Engineer: The target is a DUF732 domain-containing protein from Mycobacteriaceae, possibly just one domain of it: MKYLVGIMLSLAAGAVASATPAAASEDEFVREMQTRYAFLTDGQLRAEGAKICSVLGGGTPASDAVGMVREDLGVSISAAGEIVSAAVVQLGC

The starting antibody Fv is: VH: EVQLVQSGAEVKKPGASVKVSCKASGYTFTLYAMHWVRQAPGQGLEWIGGILPKFGRAVYRRKFQGRVTMTADTSTSTVYMELSSLRSEDTAVYYCARESPHDGLDVWGQGTLVTVSS VL: DVQVTQSPSSLSASVGDRVTITCRSSQSIYSPFSDGSLSWYLHKPGKAPQLLIYEASNRESGVPDRFSGSGSGTDFTLTISSLQPEDFATYYCMQVDGPLLTFGQGTKVEIK

Folding the sequences together gives this model.
């Protein structure tokens, strides 16, 4: 909760010292979402984050991405929405 | 018709384990989290933990960590909860409940009485 | 962990009374889709709990319109506009925090 709010508020680059911002952002997304949703694995979240960015970049509306995440991960709409929101904020999609 | 049907009542001695089953029907089992909730005599409802049946992974209330295991069998659409090292204060009615897409527990099993007595 | 406190713990009322039960969480749980993830349940001895209200204010299908929910953030209210004989029961709120669920301690509504 606190970490998710802090991450959303700190979308600006900065706290992660990484050679590539995209890799550091992906690791932070996975860490925060796995900590919050412990019944999902790092691999599941990493793959889903990439899929979210792919579909949004292809023009898919955010509401449809939420539906996709719900079906892919078997989570509630509120959980899927949080994961999509975190992907947008942390991965820059 | 959406239904959750639980296994029958159990009587156990302190130190034993109990495994309660919850068979789901009438919906896509893998799209809904399943939770276990208990009520001890004279007490309120207490959340024990939940499982994502799609992946078989669970999250437990800290109080129960180390004593509870939840599993899911997608081939039979059945969730199980096992509680070990039973004590008299574990005497309760145990419910399974499905989490709706809108986070309410919209479908409940009929309850399973577990009695722990010397 | 989020703590959820109901008030009152019990009350006595007559048929036809307006009944108000409050639920307070120890912290506001913020996310794009979980800010209103508080639900209300009716529970009678020997029966499974019954969902009444989800997402703070939405009535579950089949629930009479005398039941209503309101609130946001940390403070939530269940109102029964005109208490009926079948409404004497224990009521619970439940807060969702990601995968974690927390029930209030319950409010017993008894006949006066």
């Amino acid at each position: 909760m606190k970490y998710l709010v802090g991450i959303m508020l700190s979308l600006a680059a900065g706290a992660v010292a990484s050679a590539t911002p995209a890799a550091a952002s992906e690791d932070e997304f996975v860490r925060e979402m796995q900590t919050r949703y412990a019944f999902l694995t790092d691999g599941q979240l990493r793959a889903e984050g990439a899929k979210i960015c792919s579909v949004l970049g292809g023009g898919t509306p955010a509401s449809d991405a939420v539906g996709m995440v719900r079906e892919d991960l078997g989570v509630s709409i509120s959980a899927a929405g949080e994961i999509v929101s975190a992907a947008v904020v942390q991965l820059g999609c | 018709e959406v239904q959750l049907v639980q296994s029958g009542a159990e009587v156990k001695k302190p130190g034993a384990s109990v495994k309660v089953s919850c068979k789901a029907s009438g919906y896509t089992f893998t799209l809904y989290a399943m939770h276990w909730v208990r009520q001890a005599p004279g007490q309120g409802l207490e959340w024990i933990g939940g499982i994502l049946p799609k992946f078989g992974r669970a999250v437990y209330r800290r109080k129960f960590q180390g004593r509870v295991t939840m599993t899911a069998d997608t081939s039979t659409s059945t969730v199980y909860m096992e509680l070990s090292s039973l004590r008299s204060e574990d005497t309760a009615v145990y419910y399974c409940a499905r989490e709706s897409p809108h986070d309410g527990l919209d479908v409940w099993g009929q309850g399973t009485l577990v009695t722990v007595s010397s | 962990d989020v703590q959820v406190t109901q008030s009152p713990s019990s009350l006595s009322a007559s048929v036809g009374d307006r009944v108000t039960i409050t639920c307070r969480s120890s912290q506001s749980i913020y996310s794009p889709f979980s800010d209103g993830s508080l639900s209300w349940y009716l529970h009678k001895p020997g029966k499974a709990p019954q969902l009444l209200i989800y997402e703070a204010s939405n009535r579950e299908s089949g629930v009479p319109d005398r039941f209503s929910g309101s609130g946001s953030g940390t403070d939530f209210t269940l109102t029964i506009s005109s208490l009926q004989p079948e409404d004497f029961a224990t009521y619970y709120c439940m807060q969702v925090d990601g995968p974690l669920l927390t029930f209030g301690q319950g409010t017993k509504v008894e006949i006066k």

Where is the site?

Analyst: It spans loops and helices around target residues R36 to Q44 and R70 to S85. Binder residues carry HC or LC for heavy or light chain, numbered sequentially along each; unprefixed residues are the target's. All structures and binding effects are computed estimates, untested by experiment.

Engineer: HC L52 rests against F39 and V75. Assess whether HC L52V damages binding.

Analyst: It does; predicted binding suffers badly. Valine keeps F39 but trades V75 for G74, and neighbors lose contacts with A38, L40 and T41. Its shorter, beta-branched shape probably fits poorly.

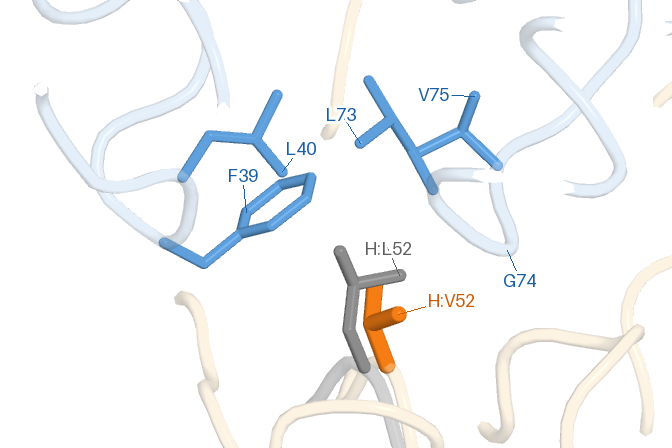
HC L52V, old side chain gray and new orange, with target F39, G74 and V75 in blue. Here and below, any dashes link polar atoms that lie close in one sampled model; only those that persist from model to model count as bonds in the text.

Engineer: LC F33 lies against G81. Should LC F33S be avoided?

Analyst: Yes, modeled binding drops. Serine only grazes S78 and E82, and is likely too small to cover the helix surface that glycine leaves open.

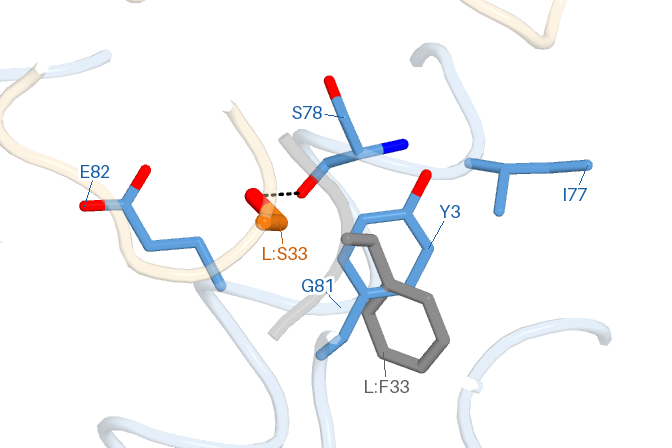
LC F33S with target S78, G81 and E82.

Engineer: HC L31 contacts E71, and its backbone hydrogen-bonds to R70. Would ordering HC L31V give me a better binder?

Analyst: No, a much worse one is predicted. Valine cannot be placed reliably, so contacts offer no explanation.

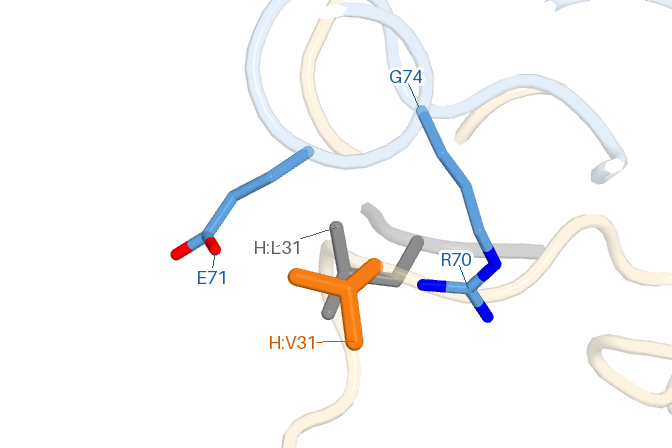
HC L31V with target R70 and E71.

Engineer: LC F33 covers G81, and LC S34 brushes S78. Does LC F33W with LC S34N help or hurt?

Analyst: It helps in the predictions, and this mutant becomes the parent sequence. Tryptophan stays on G81, while asparagine finds no steady partner. The broader ring may cover the helix better, though neither replacement is isolated.

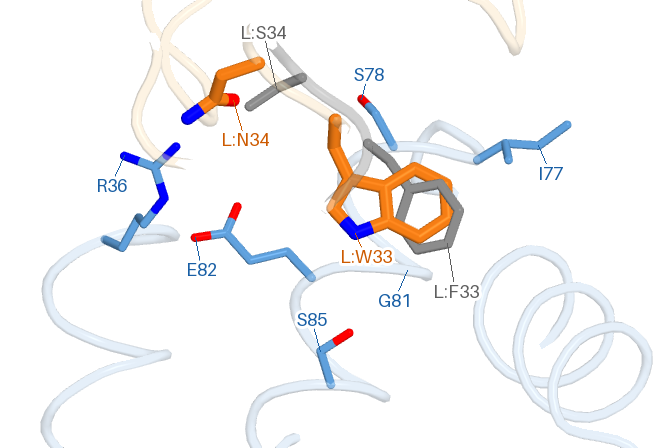
LC F33W and LC S34N with target S78 and G81.

Engineer: HC F55 nestles among L40, Q44 and L73. Assess whether HC F55L damages binding.

Analyst: It does; computed binding falls sharply. Leucine misses L40, and HC K54 loses its hydrogen bonds to the E71 and D72 backbone. The phenyl ring probably fills this hydrophobic patch and steadies its own loop.

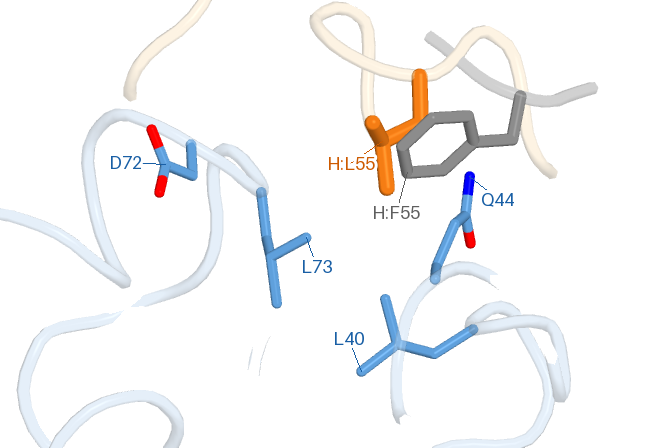
HC F55L with target L40, Q44 and L73.

Engineer: LC D97 forms a salt bridge with R36. Should LC D97F be avoided?

Analyst: Yes, expected binding drops steeply. Phenylalanine hardly reaches R36, and losing the charge pair is the likely cost.

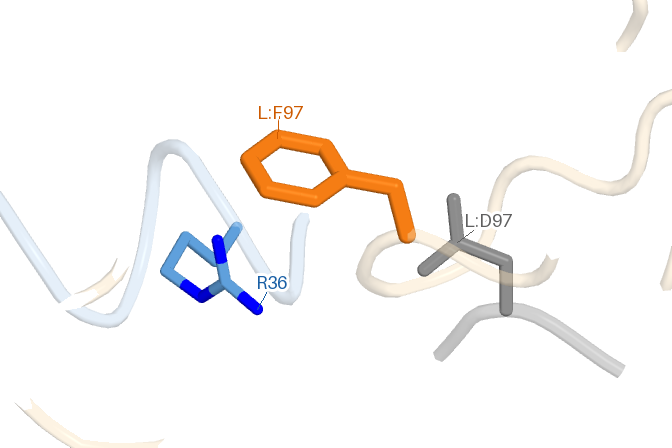
LC D97F with target R36.

Engineer: LC P99 sits against Y37 and F39. Would ordering LC P99A give me a better binder?

Analyst: Yes, a better predicted binder, and the new parent sequence. Alanine gives up Y37, keeps F39 and makes a backbone-to-backbone hydrogen bond with R36, plausibly through the amide hydrogen that proline lacks.

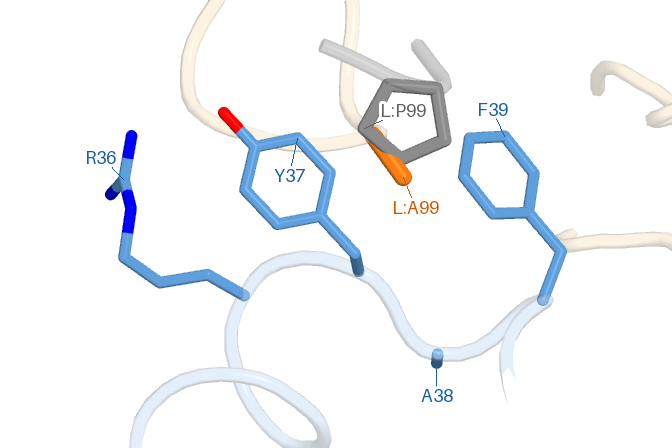
LC P99A with target R36, Y37 and F39.

Engineer: HC R57 hydrogen-bonds to the A38 and F39 backbone, HC D103 to S76 and S78, and LC E55 skims S78. Does combining HC R57K, HC D103S and LC E55F help or hurt?

Analyst: It hurts modeled binding greatly. The antibody docks differently, with lysine on S63, V66 and G67, phenylalanine on F39, and serine unengaged. Losing aspartate's hydrogen bonds may contribute, but the replacements are confounded.

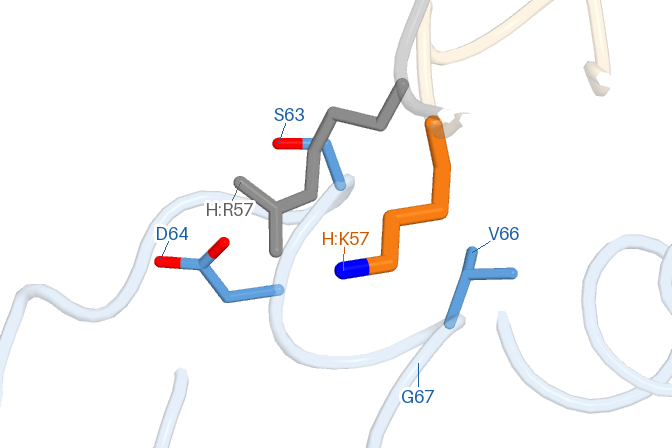
HC R57K with target S63, V66 and G67, the old binder overlaid on the new pose.

Engineer: HC L52 now touches F39, L40 and V75. Assess whether HC L52N damages binding.

Analyst: It doesn't; predicted binding is stable, and the parent sequence stays. Asparagine keeps F39 and hydrogen-bonds to the L73 backbone. Unlike valine, it branches where leucine does, and its new bond may offset lost packing.

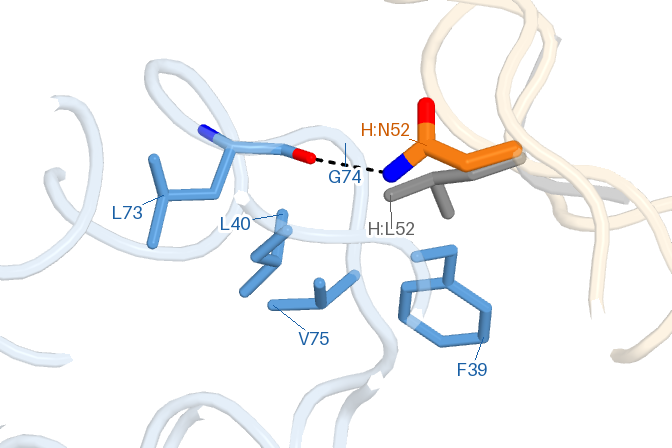
HC L52N with target F39, L73 and V75.

Engineer: Besides its hydrogen bonds, HC R57 leans on F39 and T41. Should HC R57K alone be avoided?

Analyst: Not necessarily; it's computed as neutral, and isn't kept. Lysine retains the A38 bond and F39 contact, apparently enough. The earlier triple mutant's loss therefore probably involves its other replacements.

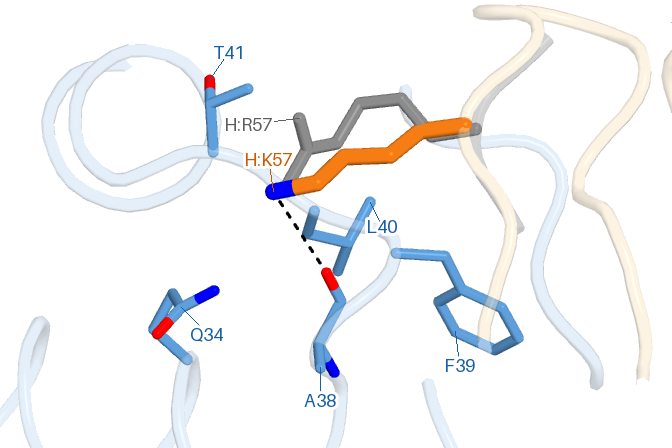
HC R57K with target A38, F39 and T41.

Engineer: HC L52 meets F39, L40 and V75, HC P101 meets R70 and I77, and LC N34 grazes S78. Would ordering HC L52N, HC P101V and LC N34T together give me a better binder?

Analyst: No, an equivalent one is expected, so the parent sequence stands. Asparagine again bonds to L73, and threonine brushes R36 and E82. Valine preserves proline's packing and backbone bond with I77, which may explain its tolerance.

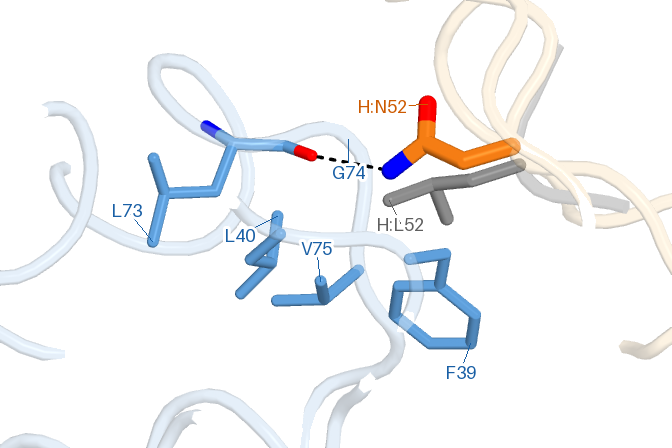
HC L52N with target F39, L40 and L73.

Engineer: HC L52 has those same partners, while LC D35 has no steady one. Does HC L52F with LC D35W help or hurt?

Analyst: It hurts predicted binding severely. The pose shifts, neither ring settles on the target, and contacts with L40, T41 and D72 are lost. Crowding at HC position 52 is plausible, though not isolated.

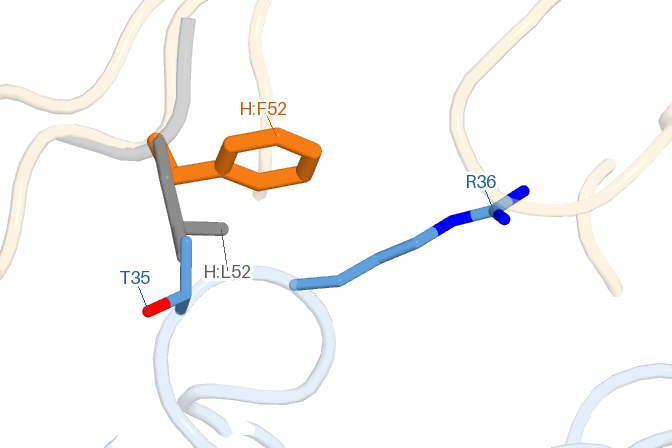
HC L52F with target T35 and R36, the old binder overlaid on the new pose.

Engineer: HC A33 and LC S37 lack steady contacts, and LC P32 just reaches S85. Assess whether combining HC A33L, LC P32D and LC S37L damages binding.

Analyst: It doesn't; modeled binding improves, and all three enter the parent sequence. HC L33 reaches F39 and LC L37 reaches S78, while aspartate stays unengaged. LC Y30 and LC N34 also pick up R36. The leucines may fill gaps, but no single replacement can take credit.

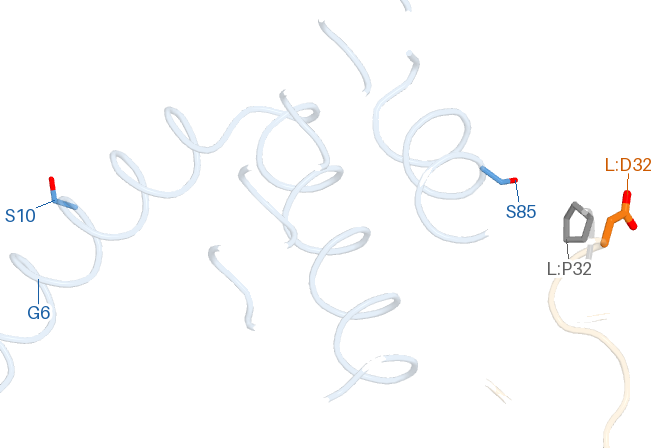
LC P32D with target G6, S10 and S85.

Engineer: HC L52 now fits against F39, L40, G74 and V75. Should HC L52W be avoided?

Analyst: Yes, computed binding plunges. Tryptophan contacts F39, L40, Q44 and L73 and bonds to the L73 and G74 backbone, but HC F55 loses L40 and HC V59 loses A38. Its bulk probably displaces useful neighbors.

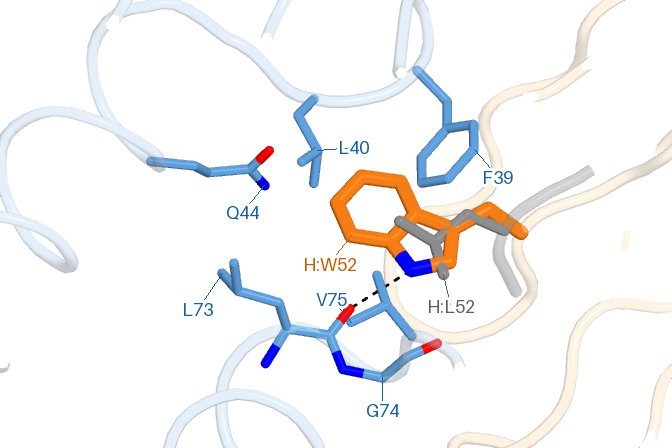
HC L52W with target F39, L40, Q44 and L73.

Engineer: LC W33 covers V66, G81 and E82 and bonds to the G81 backbone. LC L37 touches S78, and LC G98 skims R36 and Y37. Would ordering LC W33N, LC L37Y and LC G98D together give me a better binder?

Analyst: No, a far worse predicted binder. Tyrosine hydrogen-bonds to E82 and aspartate meets T35 and R36, but asparagine makes only glancing contacts. Losing the ring over G81 may matter, as LC F33S also suggests.

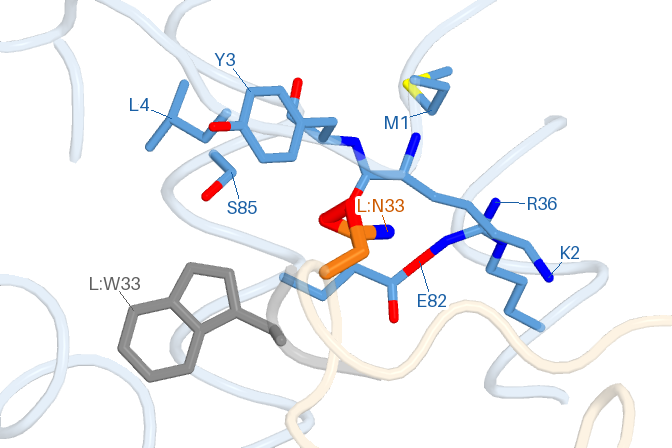
LC W33N with target M1, K2, R36 and E82.

Engineer: HC L31 engages R70 and E71, LC D97 pairs with R36, and LC A99 holds R36 and F39. Does combining HC L31N, LC D97Y and LC A99D help or hurt?

Analyst: It hurts expected binding. Asparagine keeps only the R70 bond and tyrosine has no stable partner, although the new aspartate adds Y37 and a bond to the A38 backbone. The missing salt bridge may outweigh those gains.

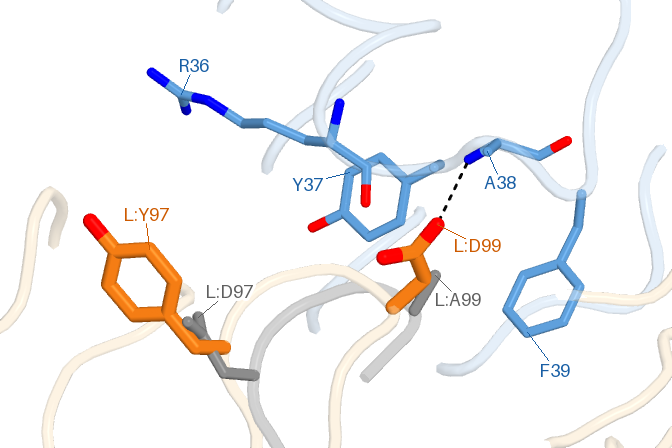
LC A99D and LC D97Y with target R36, Y37, A38 and F39.

Engineer: HC F55 still contacts L40, Q44 and L73, and LC G98 brushes R36 and Y37. Assess whether HC F55H with LC G98L damages binding.

Analyst: It does; modeled binding suffers heavily. Leucine meets R36, and histidine bonds to Q44 and the D72 backbone but misses L40. This echoes HC F55L, suggesting that hydrophobic coverage matters, though either replacement could be responsible.

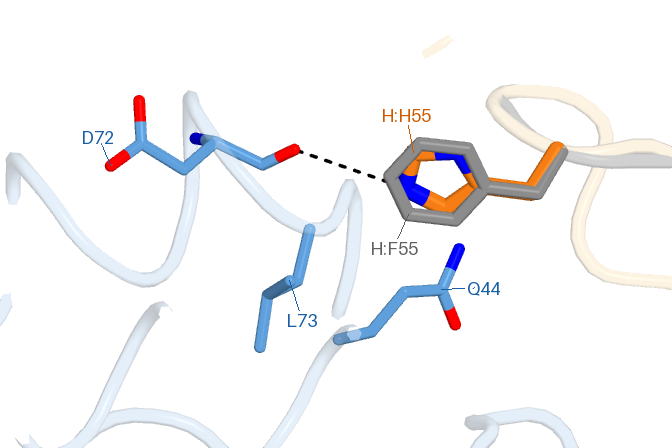
HC F55H with target Q44, D72 and L73, the old binder overlaid on the new pose.

Engineer: HC Y32 lightly touches R70 and G74. Should HC Y32N be avoided?

Analyst: Not necessarily; it's predicted to be neutral, and isn't kept. Asparagine makes the same faint contacts, so the ring probably contributes little.

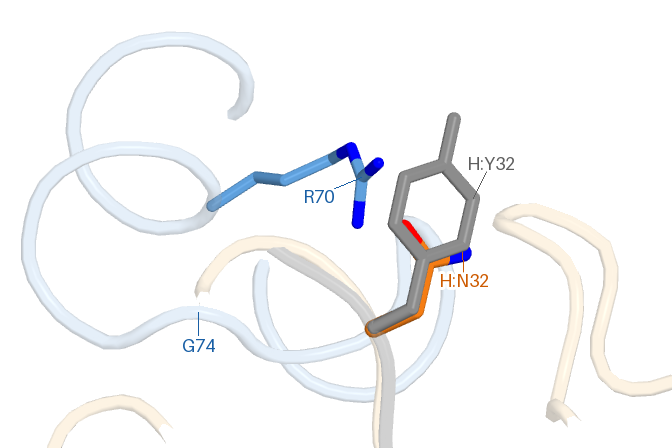
HC Y32N with target R70 and G74, the old binder overlaid on the new pose.

Engineer: Which design is best overall?

Analyst: The one carrying HC A33L, LC P32D, LC F33W, LC S34N, LC S37L and LC P99A. Its interface is confidently modeled, and it is predicted to bind far better than the start: VH: EVQLVQSGAEVKKPGASVKVSCKASGYTFTLYLMHWVRQAPGQGLEWIGGILPKFGRAVYRRKFQGRVTMTADTSTSTVYMELSSLRSEDTAVYYCARESPHDGLDVWGQGTLVTVSS VL: DVQVTQSPSSLSASVGDRVTITCRSSQSIYSDWNDGLLSWYLHKPGKAPQLLIYEASNRESGVPDRFSGSGSGTDFTLTISSLQPEDFATYYCMQVDGALLTFGQGTKVEIK

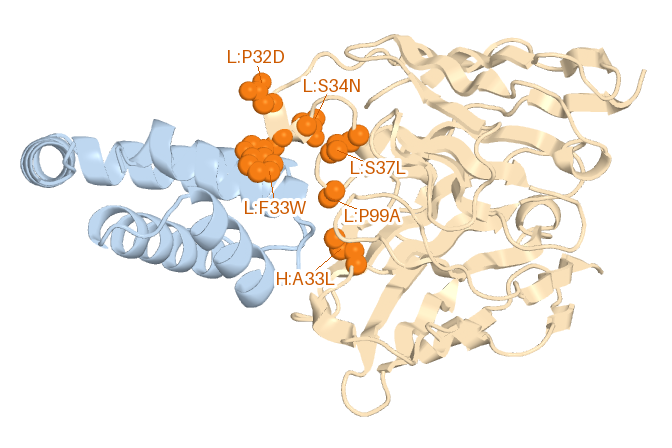
The final complex, target pale blue and binder pale orange, with changed side chains as orange spheres.

Engineer: What does this target want from a binder?

Analyst: Around F39, L40 and L73, the predictions favor closely fitted packing: phenylalanine at HC 55, and leucine or similarly shaped asparagine at HC 52. At R36 they favor aspartate at LC 97 for the salt bridge and alanine at LC 99 for the backbone bond. G81 suits an aromatic at LC 33, and E71 suits leucine at HC 31. Leucines at HC 33 and LC 37 look useful, though only as part of a combination.

The favored interface also keeps the hydrogen bonds from HC K54 and HC D103, while HC 57 accepts arginine or lysine. The predictions argue against valine at HC 31 or HC 52, large rings at HC 52, shrinking HC 55 or LC 33, and trading the acid at LC 97 for an aromatic.